Stepwise redesign of a minibinder against ribosomal silencing factor RsfS

The target was ribosomal silencing factor RsfS from Actinomycetota.

Target sequence: MTYRGDPSDTRELALAAAAIAYEKKAEDVVLLDMRGLVDYTDFLVICTGRTPRQTKAISEEIRHRLKKDMGVTPRRVEGEKEGDWILIDALDIVVHVFTPEARDFYRLDRLWREAPLEQFAPSPA

Starting binder sequence: MDAEEVIKEFEEFIEELEEKGIPRKIRVVAMLVSVLRHFIREIKELEEEAEEEEGKEEREKLIKELMKLANKIVRRIINIINQ

The two are predicted to dock like this:
């Protein structure tokens, strides 16, 4: 693993995961900055795939490219079989990939209202 | 099983995990416990509001759905622990 653990490096890792999700057509991609609020991760990345098939595809692409491009192998992945809520545990970041109904029902972003929330958007054309 | 009994089961599950030090050993479990505690709190708040006749059916439906989510979180914690 080439990731160095610097707080600016954890944000870069979260942005990389968010960018991959966006390129794979995930919707409503957000980052929550958890640093200083909790001790179990630095960032949450939350995004939406329209169907369980798409959430699986997004999850697979994130895992593949984090390993290939960043040298980060997620410790575990949960929920891929069902696909309504996939959790990717990469230690310094945790990625949540939801279907729209699951995203709206669970509203995880409301759990951590004090965390700075950033909408991911690529650089404007 | 009514909401109060289910909530008690969720709270006992969390207490057992914490007594065994599992959230400290497996940090993603600490995150999932945090989510589970949040949903328990939401269910309790909706239960207290259920006295109001207006919107009662919608609140009971939401409580049932939140319990279903909480159970899914419990299953994910168990699956992670057994890895």
């Amino acid at each position: 693993m080439t990731y160095r653990g610097d707080p600016s490096d954890t944000r870069e890792l979260a942005l990389a995961a968010a960018a991959i999700a966006y390129e794979k057509k995930a919707e409503d991609v957000v980052l929550l900055d958890m640093r200083g609020l909790v001790d179990y991760t630095d960032f949450l990345v939350i995004c939406t795939g329209r169907t369980p098939r798409q959430t699986k595809a997004i999850s697979e692409e994130i895992r593949h490219r984090l390993k290939k491009d960043m040298g980060v192998t997620p410790r575990r992945v949960e929920g891929e079989k069902e696909g309504d809520w996939i959790l990717i545990d990469a230690l310094d970041i945790v990625v949540h990939v939801f279907t729209p109904e699951a995203r709206d029902f669970y509203r995880l972003d409301r759990l951590w209202r004090e965390a700075p929330l950033e909408q991911f958007a690529p650089s404007p054309a | 099983m009514d909401a109060e009994e289910v909530i008690k089961e969720f709270e006992e599950f969390i207490e057992e995990l914490e007594e065994k030090g599992i959230p400290r050993k497996i940090r993603v479990v600490a995150m999932l416990v945090s989510v589970l505690r949040h949903f328990i709190r939401e269910i309790k708040e909706l239960e207290e509001e259920a006295e109001e006749e207006e919107g009662k059916e919608e609140r009971e439906k939401l409580i049932k759905e939140l319990m279903k989510l909480a159970n899914k979180i419990v299953r994910r914690i168990i699956n992670i622990i057994n890895q």

All structures and outcomes described here come from computer prediction rather than measurement, and real binding may differ.

Step 1. The replacement R27V, in the binder's second helix, had a strongly negative predicted effect. In the starting design, which served as the first template, R27 lay against Y40 in a target loop. With valine, no reliable binding pose was found. Valine is short, uncharged and less suited to a helix than arginine, so the loss of reach, charge or local stability could have been responsible.

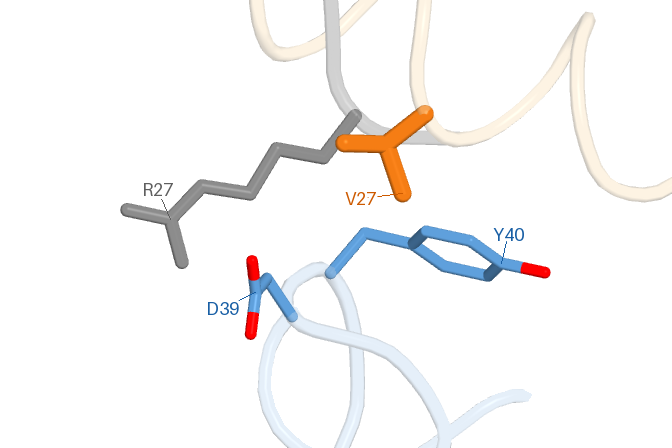
R27V beside target D39 and Y40, with the old side chain in gray, the new one in orange and target residues in blue. These views use one predicted model apiece and draw its polar contacts as dashes; the description keeps to bonds found in a majority of the models.

Step 2. With A30I and L32W together in helix 2, the binder underperformed the template in silico. Both larger side chains kept their partners: I30 met target Y40, and W32 covered target W85 and L87 on the strands. Elsewhere, binder L62 reached target F105, but binder R76 no longer rested on target W85, and binder Q83 lost its hydrogen bond to target E78. The added bulk may have disturbed the seating of helix 3, though neither replacement could be blamed individually.

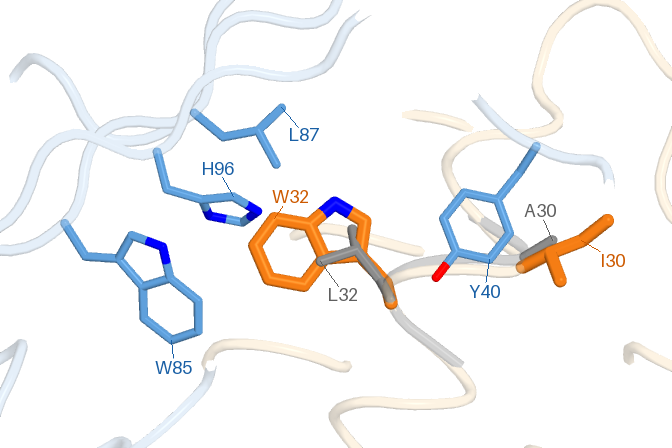
L32W and A30I with target Y40, W85, L87 and H96.

Step 3. F39L in helix 2 was combined with L66H in helix 3, and predicted affinity decreased. Binder F39 had contacted Y106 in a target helix, whereas leucine met target L111 instead. Binder L66 had only grazed target F105, and histidine found no stable partner. The binder gained some contacts, including one from K72 to target Y106, but lost those from V28, A30 and M31 to target D89, Y40 and H96, respectively. Either the missing aromatic ring or the more polar residue at 66 may have been the cause.

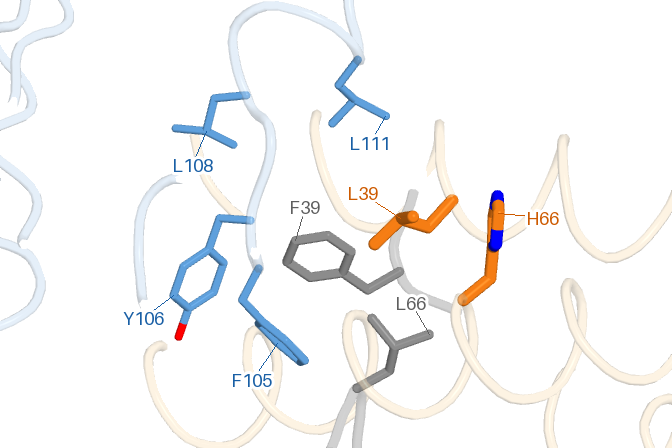
F39L and L66H with target F105, Y106, L108 and L111.

Step 4. The modelled interface deteriorated when S34Q in helix 2 was paired with L69D in helix 3. Binder S34 had made little contact, and the longer glutamine formed a hydrogen bond to target Y40 while lying against both Y40 and W112. Binder D69 stayed beside target F105 and Y106, as leucine had, but binder K72 lost its salt bridge to target E82. Shielding a carboxylate from water with aromatic rings is usually costly, and this may have outweighed any benefit from the new hydrogen bond.

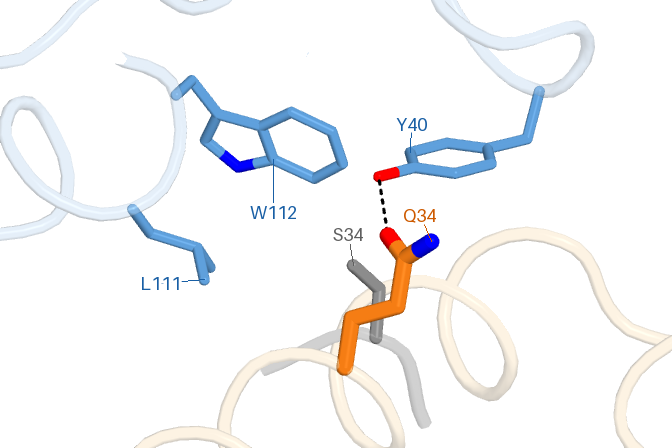
S34Q with target Y40, L111 and W112.

Step 5. A variant carrying R27K and R76M underperformed badly in silico. In the template, binder R27 touched target Y40, while binder R76, in helix 3, lay across target E78 and W85 and donated a hydrogen bond to the W85 backbone. The variant could not be placed on the target with confidence. Lysine retains the charge of arginine without its flat guanidinium group, and methionine has neither, but their separate effects were unresolved.

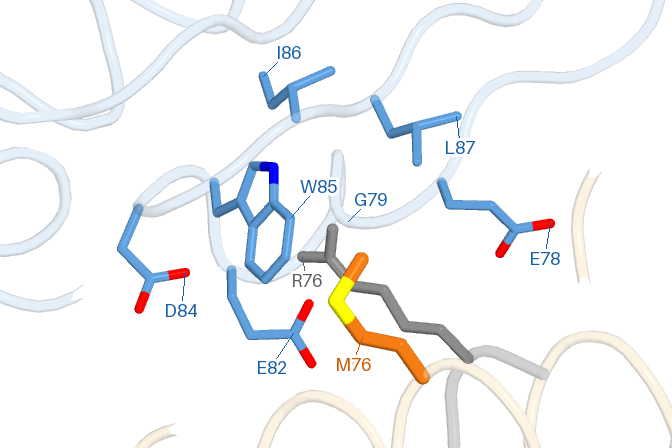
Binder R76M with target residues including E78, W85 and L87.

Step 6. E65V, in helix 3, left predicted affinity essentially unchanged, and the template was retained. Glutamate and valine both touched target F105. That contact apparently needed no charge, yet gained nothing from a more hydrophobic side chain.

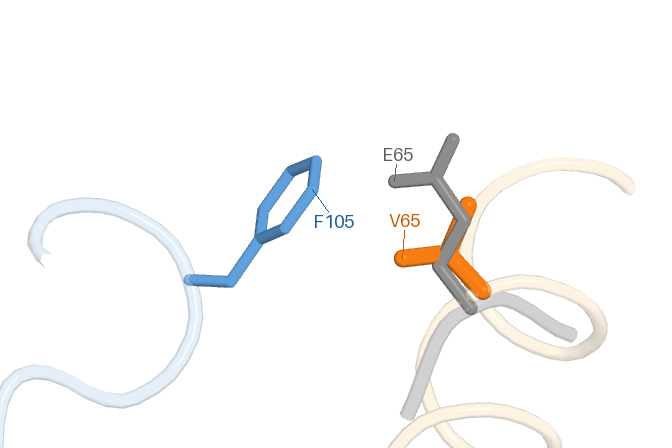
E65V beside target F105.

Step 7. Predicted affinity fell steeply with I26V, in the loop before helix 2, and H38S, within that helix. Binder I26 had only brushed target R76, while binder H38 rested against target L111. No dependable pose remained. Serine may have been too short to reach L111, although trimming I26 could also have altered the binder's own structure.

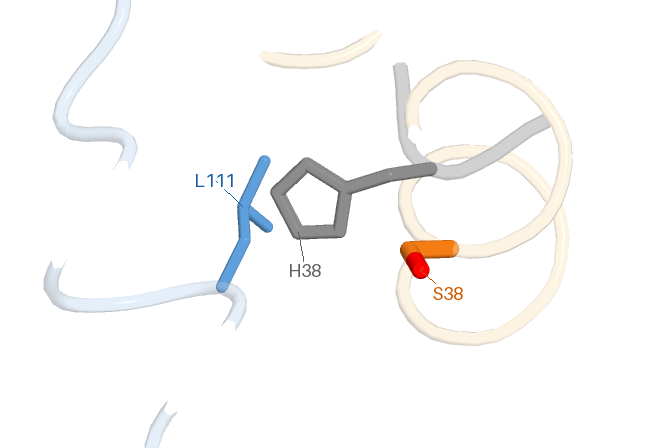
H38S beside target L111.

Step 8. For V28E in helix 2 with I73V in helix 3, the predicted effect was severely negative. Binder V28 had sat among target R76, L87 and D89, and binder I73 against target W85. The variant had no trustworthy pose, so any explanation rested on the old contacts. Glutamate might have paired with target R76, but it also risked repulsion from D89 and burial against L87. Valine at 73 offered less hydrophobic surface to W85.

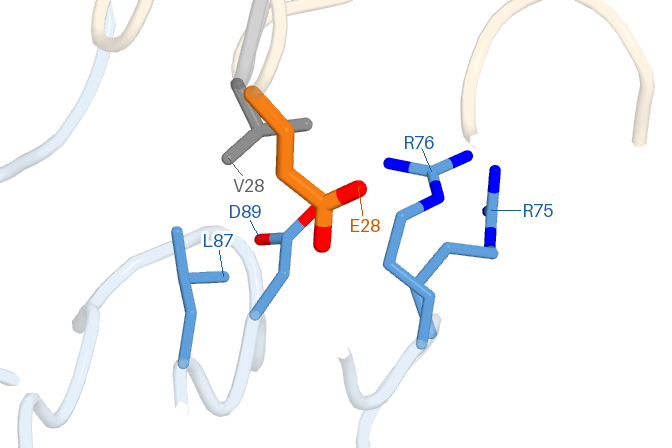
V28E with target R75, R76, L87 and D89, the variant overlaid on the template's pose.

Step 9. The single replacement F39W underperformed in silico. Like leucine in step 3, tryptophan contacted target L111 instead of Y106, which was taken up by binder K72. Along helix 2, binder A30, M31 and L32 lost touch with target Y40, W112 and L87, respectively. Aromatic character was therefore not sufficient, and the size and shape of phenylalanine probably seated the helix better.

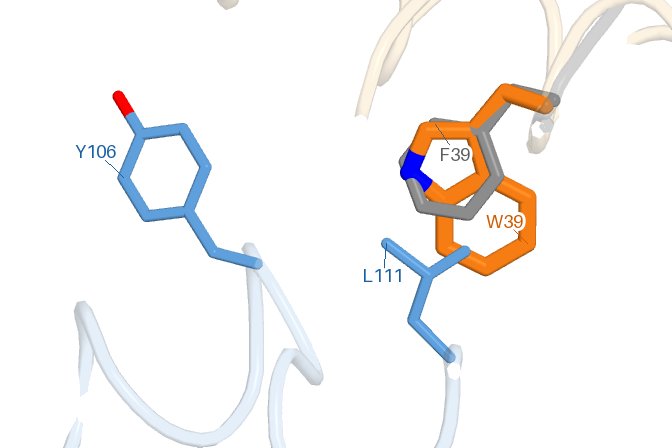
F39W with target Y106 and L111, the template overlaid on the variant's pose.

Step 10. L66I, in helix 3, caused a large decrease in predicted affinity and left no credible pose. Binder L66 had made only glancing contact with target F105, so the contacts did not explain this result. Isoleucine branches closer to the backbone than leucine and may have fitted poorly between the binder's helices.

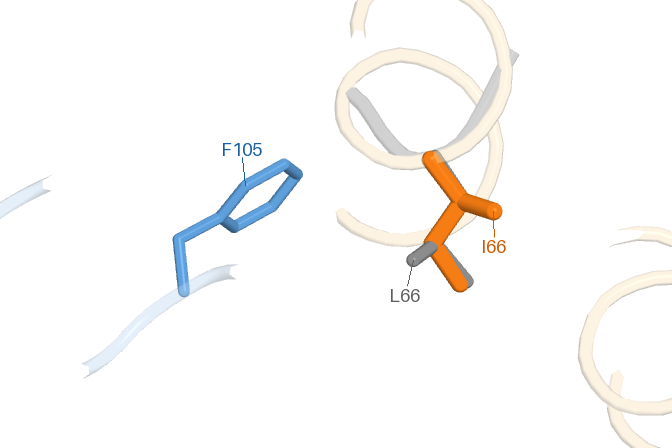
L66I beside target F105, the variant overlaid on the template's pose.

Step 11. With M31I and H38Q, both in helix 2, the modelled interface improved greatly, and this variant became the template. Binder M31 had extended among target Y40, L87, V94, H96 and W112. The more compact isoleucine kept Y40, L87 and V94, gave up H96 and W112, and touched D89. Binder Q38 preserved the histidine's contact with target L111 and also reached W112. Meanwhile, binder R27 exchanged its nonpolar contact with target Y40 for a hydrogen bond to that residue's backbone and a salt bridge with target D89. Binder V28 and A30 lost their contacts with target D89 and Y40, respectively. The pair may have let the helix settle where R27 could make these polar bonds, but neither replacement was tested alone.

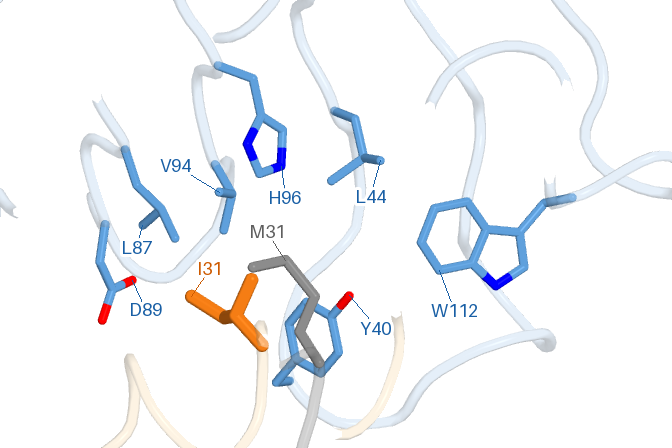
M31I with target Y40, L44, L87, D89, V94, H96 and W112.

Step 12. R76F, in the binder's third helix, fell far short of the new template in silico. The arginine had formed a salt bridge with target E78, hydrogen bonded to the backbone of target W85 and lain against that tryptophan. Phenylalanine kept only a nonpolar contact with E78. Like methionine in step 5, it could supply neither a positive charge nor a hydrogen bond donor, which probably accounted for the loss.

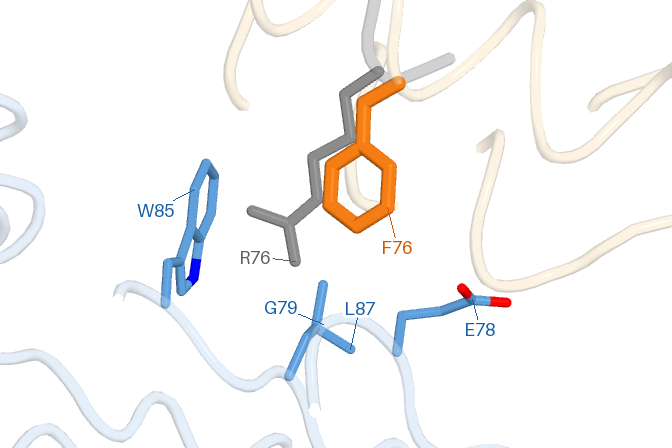
Binder R76F with target E78, G79, W85 and L87.

Step 13. The predicted effect of L69A, in helix 3, was positive, and the replacement joined M31I and H38Q in the template. Despite its small size, alanine still touched target F105 and Y106. Binder K68 now also met F105, and binder K72 met Y106. Removing bulk probably allowed the helix and its lysine side chains to approach these rings more closely. The aspartate of step 4 was also smaller than leucine, but it brought a charge to this nonpolar site.

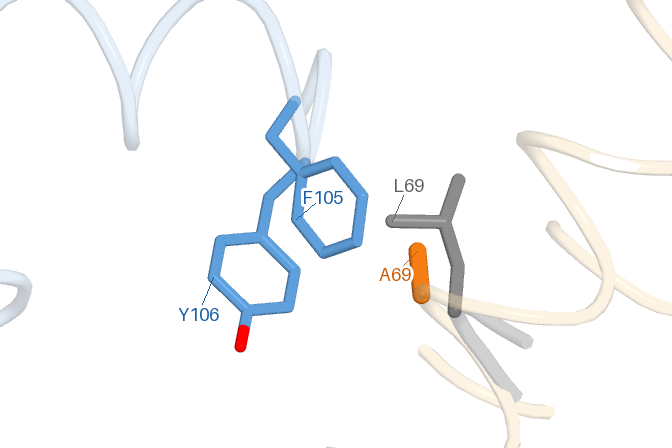
L69A beside target F105 and Y106.

Step 14. When A30Y and R76F were introduced together, the modelled interface deteriorated sharply. Tyrosine lay against target Y40, which binder A30 had scarcely reached. Binder F76 spread over target E78, G79, W85 and L87, but the arginine's salt bridge and its hydrogen bonds to the target backbone were gone. The binder shifted position, V28 changed partners, and R27 lost its salt bridge to target D89. Broader nonpolar contact apparently could not substitute for these polar bonds. Because R76F alone had already been very unfavorable, the contribution of A30Y remained unclear.

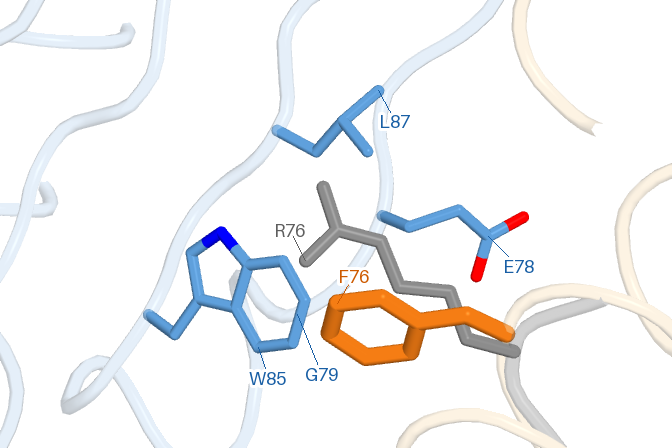
Binder R76F with target E78, G79, W85 and L87, the template overlaid on the variant's pose.

Step 15. I31V and E45R, both in helix 2, had a roughly neutral predicted effect and were not carried forward. Binder V31 kept target Y40, L87 and V94 but no longer touched D89, and binder V28 lost contact with target E78 and L87. Binder E45 had formed a salt bridge with target R113, whereas arginine placed a like charge beside it. That bridge thus seemed dispensable, perhaps because water screens charges at the edge of an interface, although opposing effects of the replacements could not be excluded.

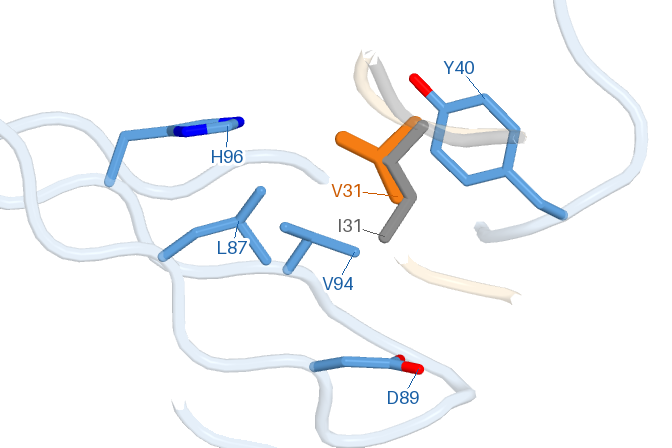
I31V with target Y40, L87, D89, V94 and H96.

Step 16. R27W lowered predicted affinity substantially. Binder R27 had bonded to the backbone of target Y40, paired with target D89 and touched target L91. Tryptophan made only nonpolar contacts, with target Y40 and R75, and binder K72 lost touch with target Y106. Together with steps 1 and 5, this suggested that the site favored the combination of length, charge and hydrogen bonding that arginine provides.

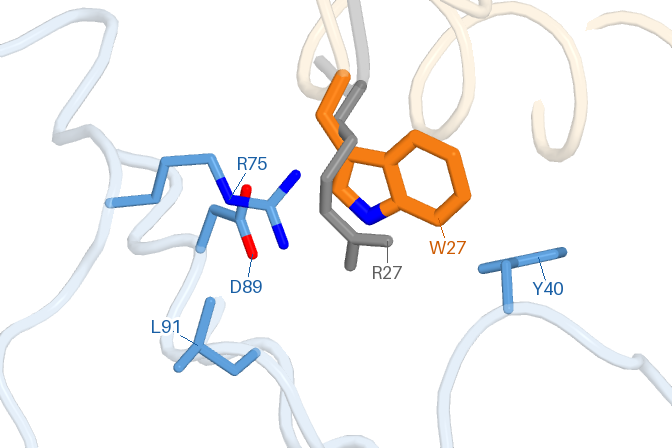
R27W with target Y40, R75, D89 and L91.

The best design overall was the template from step 13, carrying M31I, H38Q and L69A. It far outperformed the starting binder in silico, and its interface was predicted with confidence.

Final binder sequence: MDAEEVIKEFEEFIEELEEKGIPRKIRVVAILVSVLRQFIREIKELEEEAEEEEGKEEREKLIKELMKAANKIVRRIINIINQ

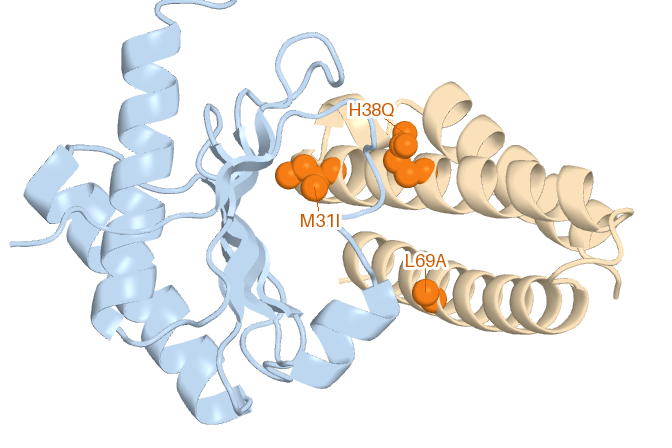
The final complex, with the target in pale blue, the binder in pale orange and side chains that differ from the start as orange spheres.

The predictions favored a binder that laid closely fitting nonpolar side chains on RsfS and secured them with arginines. Binder R27 engaged target D89 and the Y40 backbone, while binder R76 engaged target E78 and the backbone at E78 and W85. Between them, aliphatic residues at binder positions 28, 31, 32 and 73 covered the strand surface around target W85, L87 and V94, with isoleucine or valine suitable at 31. Binder V35, Q38 and F39 met target L108, L111 and W112, and a small nonpolar residue at 69, flanked by K68 and K72, suited target F105 and Y106. Positions 45 and 65 appeared more tolerant. The predictions argued against replacing either arginine, exchanging F39 or changing L66, despite its slight contact with the target. Less certainly, since these replacements were made only in pairs, they also disfavored acidic residues at 28 or 69, extra bulk at 30 or 32, and serine at 38.